Antibody substitutions at the surface of a bacterial carrier domain

The site on this bacterial carrier domain-containing protein posed a mixed chemical problem. Exposed leucine, methionine and phenylalanine side chains lay among acidic residues on a helical surface, next to a loop that presented a lysine and open backbone groups. An antibody Fv had to cover the nonpolar patch while offering partners to the polar groups that it took out of water.

Target sequence: MTREEALAAITKALTETVGSVDGDVTEGTDLVADGMLDSLDSMTFLFELENGLGTKLAAIDEAYEDFRVGALVDIVVQATA

Starting Fv: VH: QVQLLESGAELARPGASVKLSCKASGYTFIGKQMQWVRQRPGQGLEWIGAILPHRGPTRYSQKFKGKATLTADTSSSTASMQLSSLASEDSAVYYCARDTYTLDYWGQGTSVTVSS VL: DIQMTQSPSSLSASLGGKVTITCKANQDVGDDLAWYQHKPGKGPRLLIYYASKLHSGISSRFSGSGSGRDYSFSISNLEPEDAATYYCLQDRKTPGTFGGGTKLEIK

Structure prediction before any mutation:
């Protein structure tokens, strides 16, 4: 999928996890550092993202800590290529 | 030591519902997916669905939408599956399994028998 | 749905021998392929994940290889407790799907 499609999927998973999102979500956003996700909500976010994609994100394991949206977009584009 | 302990065997009439339980111990229940799989007599394994106990989102195989309902109770570390509108083809052994990088620990299975 | 074709459906082998079981996917599943041992009255036991990695506590007599669509699983130096049914699982794409199983008997 394209980077725009990946960003939309990430944004949808974020909204499904936390409800409404204040402000724009861009590739420059860091979901954890910007306070949008805590550690438990990051697990729900990943579940919702994989559910929306219909595919496992093998690059993301339990130790994964990089919640910059640009990094997540890279992973999604690679997993769906 | 991870353990998943499933509820006991069920005998049901066609059209009834049953609720199967899976009690988890030895790990942090809230943060890991629980998945459900069945095996009908003489057949292989079929995936039913998954739940993440944190906030309770679910995912179902299309075949089991409307048949299975997954829930989780974090205070008791218990995942549950309700099977509704039971028919003879629902007679099977039902497993819960913890998902991390794959289905790494499984319960012992619950036998469900549907007979008229 | 991804179809997993597992071969053979059954086989018989001698103590101390070696067996090899294969799974073929009809689509690319990368390394998202696991192998399970299943004995009657018990839950399946994870042996191999990510196509080739041993699960914690599993004997190195068990091994896995392959990628993409073609995967192999082997048991060396067969022991009586290896008598079981073995399954592969792909969990790359939803829904996860299992191979049809291989029943192993030890003579």
């Amino acid at each position: 999928m394209t980077r725009e499609e990946a960003l939309a999927a990430i944004t949808k998973a974020l909204t499904e996890t936390v409800g409404s999102v204040d402000g724009d979500v861009t590739e420059g956003t860091d979901l954890v550092a910007d306070g949008m996700l805590d550690s438990l909500d990051s697990m729900t976010f990943l579940f919702e993202l994989e559910n929306g994609l219909g595919t496992k994100l093998a690059a993301i394991d339990e130790a994964y800590e990089d919640f910059r949206v640009g990094a997540l977009v890279d992973i999604v584009v690679q997993a769906t290529a | 030591q991870v353990q998943l302990l499933e509820s006991g065997a069920e005998l049901a009439r066609p059209g009834a519902s049953v609720k199967l339980s899976c009690k988890a111990s030895g790990y942090t229940f809230i943060g890991k997916q629980m998945q459900w799989v069945r095996q009908r007599p003489g057949q292989g394994l079929e995936w039913i669905g998954a739940i993440l106990p944190h906030r309770g989102p679910t995912r179902y195989s299309q075949k089991f939408k409307g048949k299975a309902t997954l829930t989780a109770d974090t205070s008791s570390s218990t995942a549950s599956m309700q099977l509704s509108s039971l028919a003879s083809e629902d007679s099977a052994v039902y497993y819960c399994a913890r998902d991390t990088y794959t289905l790494d620990y499984w319960g012992q299975g619950t036998s469900v028998t549907v007979s008229s | 749905d991804i179809q997993m074709t597992q071969s053979p459906s059954s086989l018989s082998a001698s103590l101390g021998g070696k067996v090899t079981i294969t799974c073929k996917a009809n689509q690319d599943v990368g390394d998202d392929l696991a192998w399970y041992q299943h004995k009657p009255g018990k839950g399946p036991r994870l042996l191999i994940y990510y196509a080739s990695k041993l699960h914690s506590g599993i004997s190195s007599r068990f091994s896995g290889s392959g990628s993409g669509r073609d995967y192999s699983f082997s048991i060396s130096n067969l022991e009586p407790e290896d008598a079981a049914t073995y399954y592969c699982l792909q969990d790359r794409k939803t829904p996860g799907t299992f191979g049809g199983g291989t029943k192993l008997e030890i003579k």

All structures and outcomes here came from computational prediction, and none was checked by experiment. Numbering is sequential along each chain, with antibody residues marked VH or VL.

In the starting model, CDR-H2 lay against target L40, D41, M43, T44, F47 and N51. From CDR-H1, VH Q33 touched target F47 and VH K32 paired with target E62. CDR-H3 and CDR-L3 met the target loop from G54 to K56.

1. VH Q33I+R55N was predicted to destabilize the complex relative to the starting design. In CDR-H1, isoleucine rested on target F47 as glutamine had. In CDR-H2, the arginine had formed a salt bridge with target D41 and leaned on T44, whereas the short, neutral asparagine hardly reached either. VH H54 also lost its hydrogen bonds to those residues, and VH L52 lost contact with target T44. New contacts from VH H54 to target M43 and from CDR-H3 to target K56 did not compensate. The disruption around target D41 was a plausible cause, although neither substitution was tested alone.

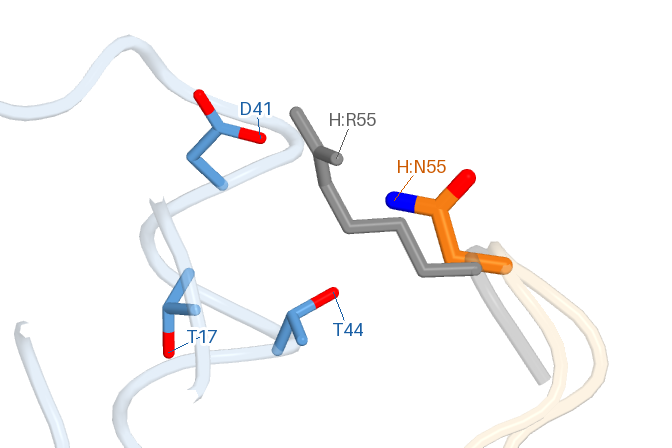
VH R55N is shown near target T17, D41 and T44, with the old side chain in gray, the new one in orange and target residues in blue. Dashes in these pictures mark polar contacts in a single prediction; some don't hold up in repeat predictions, and the text doesn't count them.

2. VH G31Y+R55D was predicted to diminish binding. The CDR-H1 glycine had only grazed target M43, and tyrosine now covered both L40 and M43. Aspartate, however, replaced the salt bridge to target D41 with a nearby negative charge, and VH H54 again lost its hydrogen bonds. Repulsion between the carboxylates probably outweighed anything the tyrosine offered.

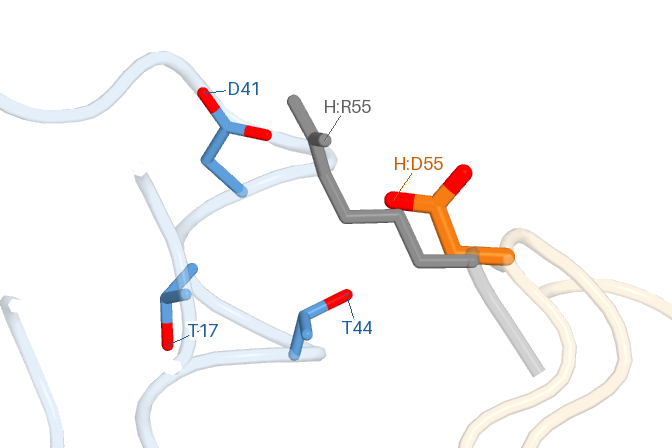
VH R55D is shown with target T17, D41 and T44.

3. The candidate VH G31M + VL D91W was predicted to destabilize the complex. Methionine made fuller contact with target M43 than glycine had. In CDR-L3, tryptophan lay against target K56 but gave up the aspartate's salt bridge to it, and the backbone hydrogen bond between VH Y101 and that lysine disappeared. Nonpolar contact may have been a poor exchange for these polar interactions, though the paired substitutions left the cause uncertain.

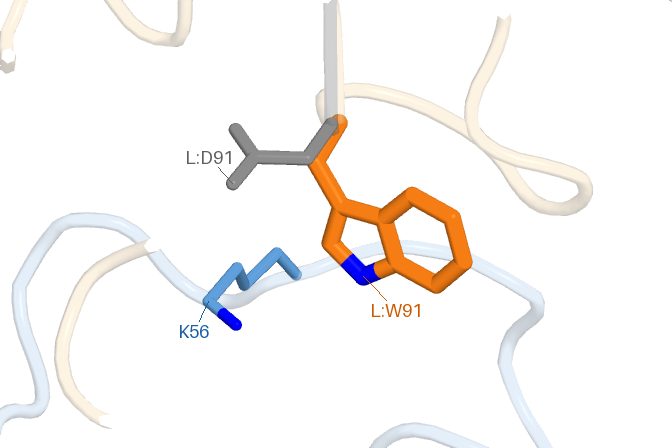
VL D91W is shown beside target K56.

4. VH Q33Y+H54M was predicted to diminish binding severely. VH Q33 had rested on target F47, while VH H54 had touched target L40 and made a hydrogen bond to D41 and a backbone hydrogen bond with T44. The candidate could not be placed reliably on the target, so its new contacts were unknown. Methionine lacks histidine's polar ring and tyrosine needs more room than glutamine, so either change could have contributed.

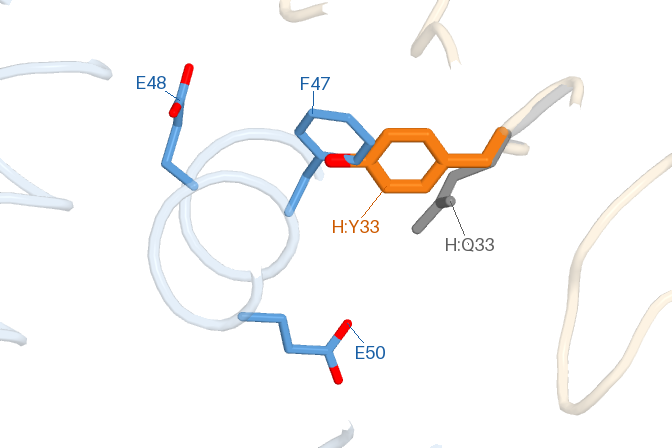
VH Q33Y is shown laid onto the earlier design's pose, near target F47, E48 and E50.

5. VH K32R+Y101K left predicted binding about the same. Arginine kept the salt bridge to target E62 and added some packing against it. In CDR-H3, the backbone hydrogen bond with target K56 survived the exchange of tyrosine for lysine. Both substitutions preserved the existing interactions, which fitted the lack of change, and the starting design was retained.

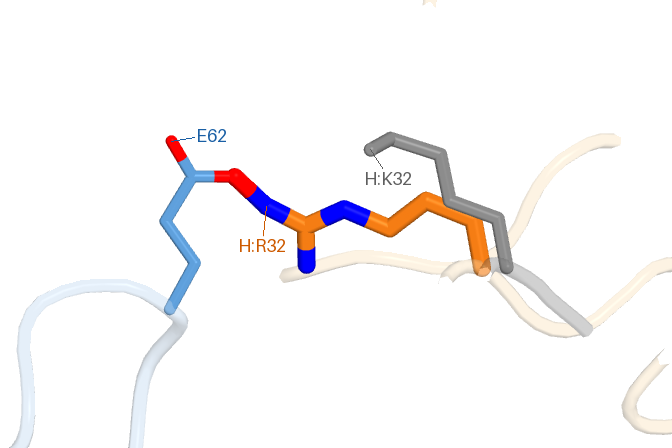
VH K32R is shown beside target E62.

6. VH R55K was predicted to stabilize the complex. Like arginine, lysine formed a salt bridge with target D41 and lay against T44, but it also donated a hydrogen bond to the backbone of target T17. Its compact ammonium group apparently suited this spot better than the broad guanidinium, while keeping a positive charge beside the acid. This candidate became the best design so far.

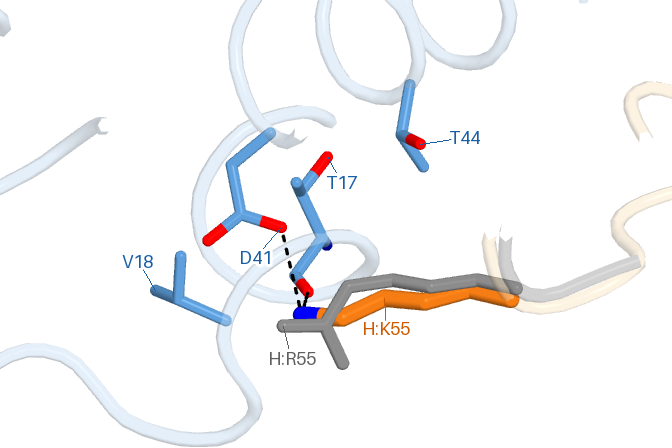
VH R55K is shown among target T17, V18, D41 and T44.

7. VH L52F + VL R92L was predicted to boost binding over the best design so far. The CDR-H2 phenylalanine covered target M43, T44 and F47, as leucine had, while VH K55 lost its contact with target T44. In CDR-L3, leucine kept the backbone hydrogen bonds that arginine had made with target T55 and K56. The aromatic ring may have filled the nonpolar patch better, or removing a positive charge near target K56 may have helped, but the contacts did not distinguish these explanations. Both substitutions were carried forward.

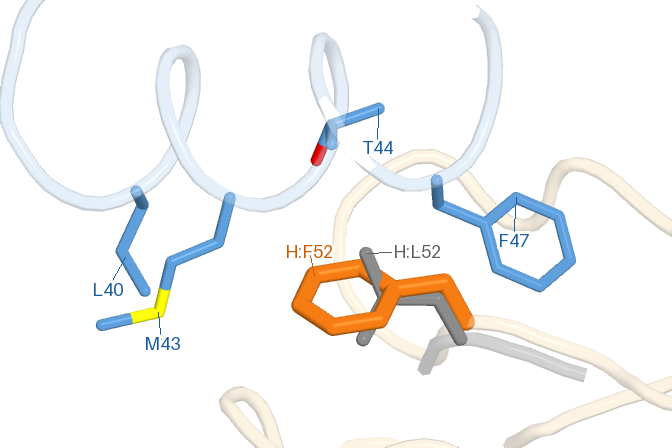
VH L52F is shown against target L40, M43, T44 and F47.

8. VH K32Y+F52L was predicted to destabilize the complex. Tyrosine replaced the salt bridge to target E62 with a hydrogen bond. The restored leucine still touched target M43, T44 and F47, and VH K55 regained target T44, but VH P57 lost contact with target E48. The cost could have come from the missing charge pair, the smaller side chain at VH 52, or both.

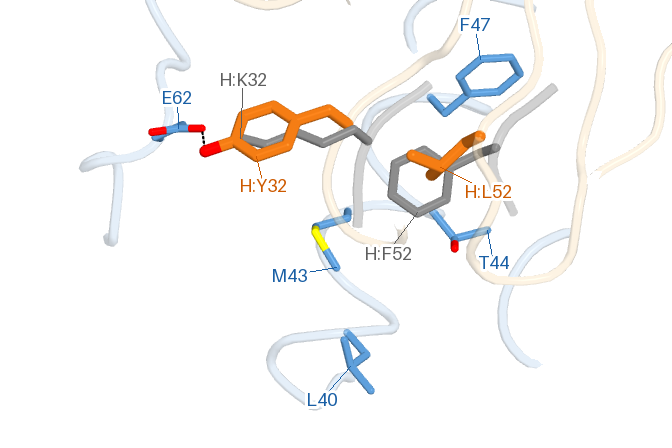
VH K32Y+F52L is shown with target L40, M43, T44, F47 and E62.

9. With VH Y101L, the predicted stability of the complex was essentially unchanged. Leucine maintained the backbone hydrogen bond with target K56, just as tyrosine and lysine had. This CDR-H3 position therefore seemed to depend little on its side chain. The substitution was not kept.

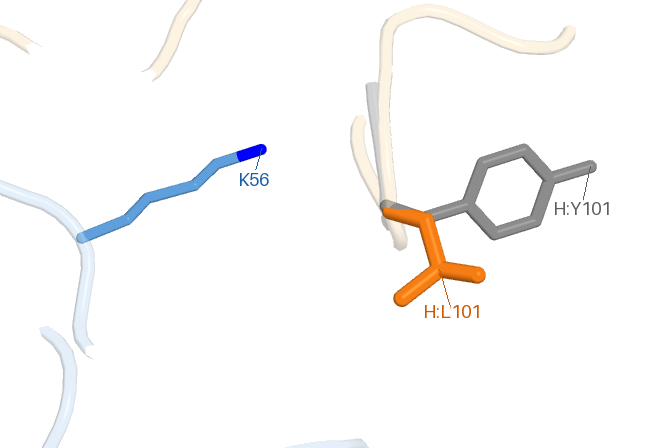
VH Y101L is shown beside target K56.

10. The combination VH K32S+F52L was predicted to diminish binding. Where lysine had paired with target E62, the short serine made no lasting contact with the target. Leucine again covered the same patch as phenylalanine, with VH K55 returning to target T44 and VH P57 leaving target E48. The resemblance to candidate 8 suggested that the salt bridge was useful, but the shared reversion at VH 52 prevented a firm assignment.

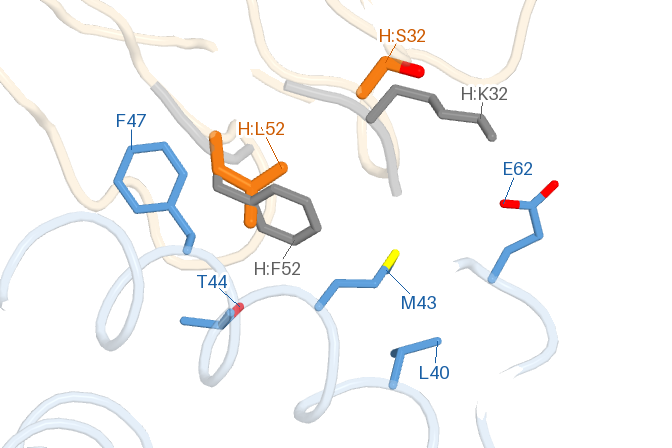
VH K32S+F52L is shown with target L40, M43, T44, F47 and E62.

11. VH F52L + VL D32E made no appreciable difference to predicted binding. Leucine brought the same contact changes as in candidates 8 and 10. In CDR-L1, glutamate kept the aspartate's salt bridge to target K56 and, being a methylene longer, also lay against that lysine. Either the reversion cost little while VH K32 was present, or the glutamate offset its cost. The best design so far stayed as it was.

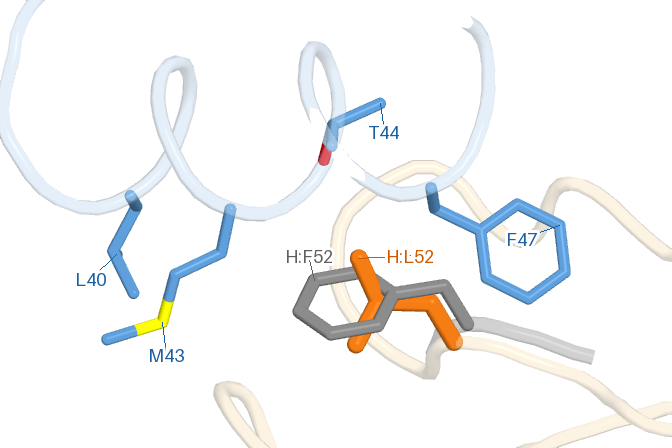
VH F52L is shown against target L40, M43, T44 and F47.

12. VH R59Y was predicted to destabilize the complex. At this CDR-H2 position, tyrosine touched target F47 and N51 as arginine had, and it added a hydrogen bond to target E48. The contacts did not explain the decline. One possibility was that a flexible, positive side chain suited this acidic surface better than a rigid, neutral ring.

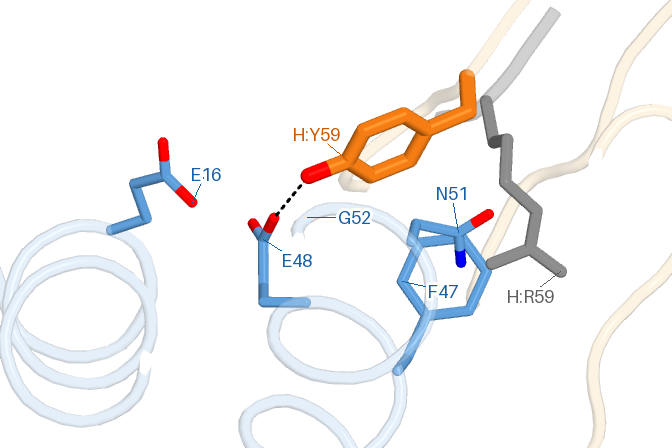
VH R59Y is shown with target E16, F47, E48, N51 and G52.

13. The single substitution VH F52Y was predicted to diminish binding sharply. Both rings contacted target M43, T44 and F47, so no lost partner accounted for the result. Because the side chains differ only by a hydroxyl, that group was probably crowded or buried without a hydrogen-bond partner. This reading also fitted the position's tolerance of nonpolar leucine.

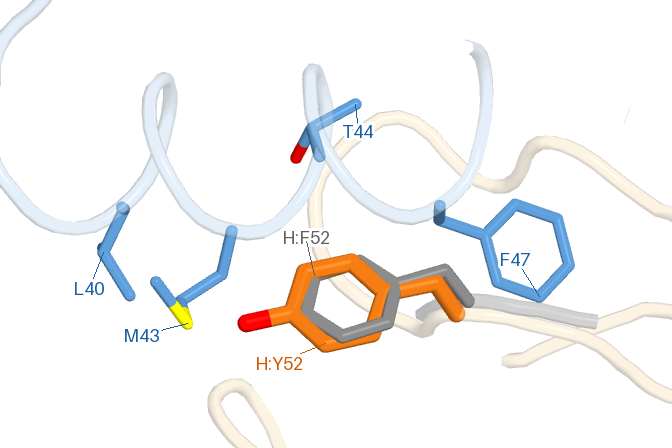
VH F52Y is shown against target L40, M43, T44 and F47.

14. VH D99Y + VL D32E was predicted to stabilize the complex. The CDR-H3 aspartate had made no persistent target contact, whereas tyrosine reached target K56 with a hydrogen bond. VL E32 again kept the salt bridge to that lysine and added packing against it. The longer side chains seemed to enclose target K56 more fully, although their separate contributions were not established. Both were carried forward.

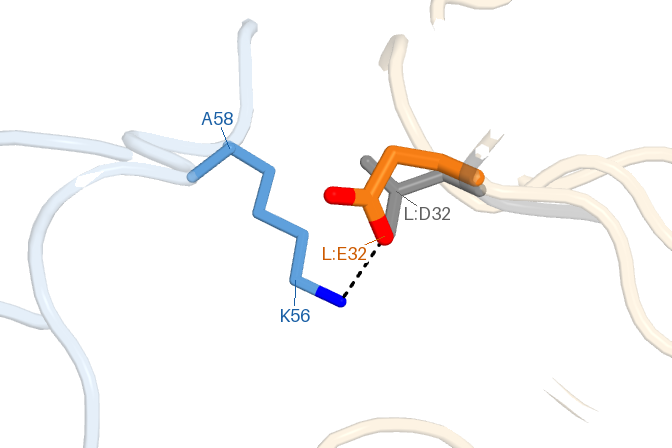
VL D32E is shown near target K56 and A58.

15. VH K32N + VL T94Y was predicted to bind about as well as the best design so far. In CDR-L3, tyrosine preserved threonine's packing and main-chain hydrogen bond with target G54, spread onto E50, T55 and K56, and formed a hydrogen bond with E50. Asparagine, however, lost the link to target E62. The salt bridge from VL D91 to target K56 also disappeared, as did the contact of VL K93 with target T55. Gains and losses may have cancelled, and neither substitution was kept.

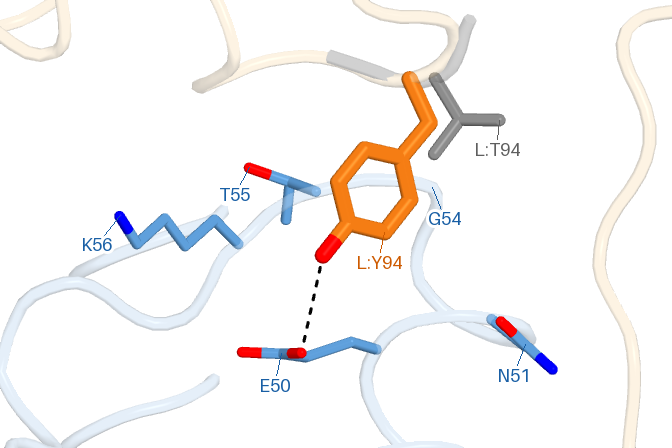
VL T94Y is shown with target E50, N51, G54, T55 and K56.

The best design overall was candidate 14, which carried VH L52F+R55K+D99Y and VL D32E+R92L. Together these substitutions were predicted to boost binding greatly over the starting Fv, and the interface was modelled with confidence.

Final Fv: VH: QVQLLESGAELARPGASVKLSCKASGYTFIGKQMQWVRQRPGQGLEWIGAIFPHKGPTRYSQKFKGKATLTADTSSSTASMQLSSLASEDSAVYYCARYTYTLDYWGQGTSVTVSS VL: DIQMTQSPSSLSASLGGKVTITCKANQDVGDELAWYQHKPGKGPRLLIYYASKLHSGISSRFSGSGSGRDYSFSISNLEPEDAATYYCLQDLKTPGTFGGGTKLEIK

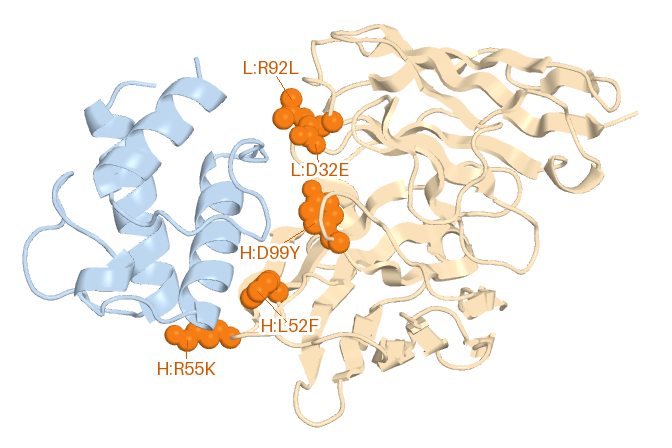
The whole final complex is shown with the target in pale blue, the Fv in pale orange and the side chains that differ from the start as orange spheres.

On the helical surface, the predictions favored a nonpolar center bordered by polar and positive groups. VH F52 covered target M43, T44 and F47, with VH Q33, A50 and P57 also gathered around target F47. Leucine was workable at VH 52, but tyrosine was strongly disfavored. At the border, lysine was the best residue tried at VH 55, opposite target D41 and next to the hydrogen-bonding VH H54, and arginine was preferred to tyrosine at VH 59. Either lysine or arginine at VH 32 paired with target E62, although the value of that pair was never isolated.

At the loop, the favored design surrounded target K56 with the carboxylates of VL E32 and VL D91 and the hydroxyl of VH Y99. Backbone hydrogen bonds at VH 101, VL 92 and VL 94 held the loop and persisted through side-chain changes. The predictions argued most directly against a hydroxyl on the VH 52 ring. With less certainty, because the substitutions came in pairs, they also argued against a short neutral or acidic residue at VH 55, a bulky aromatic in place of VL D91, and the combination VH Q33Y+H54M.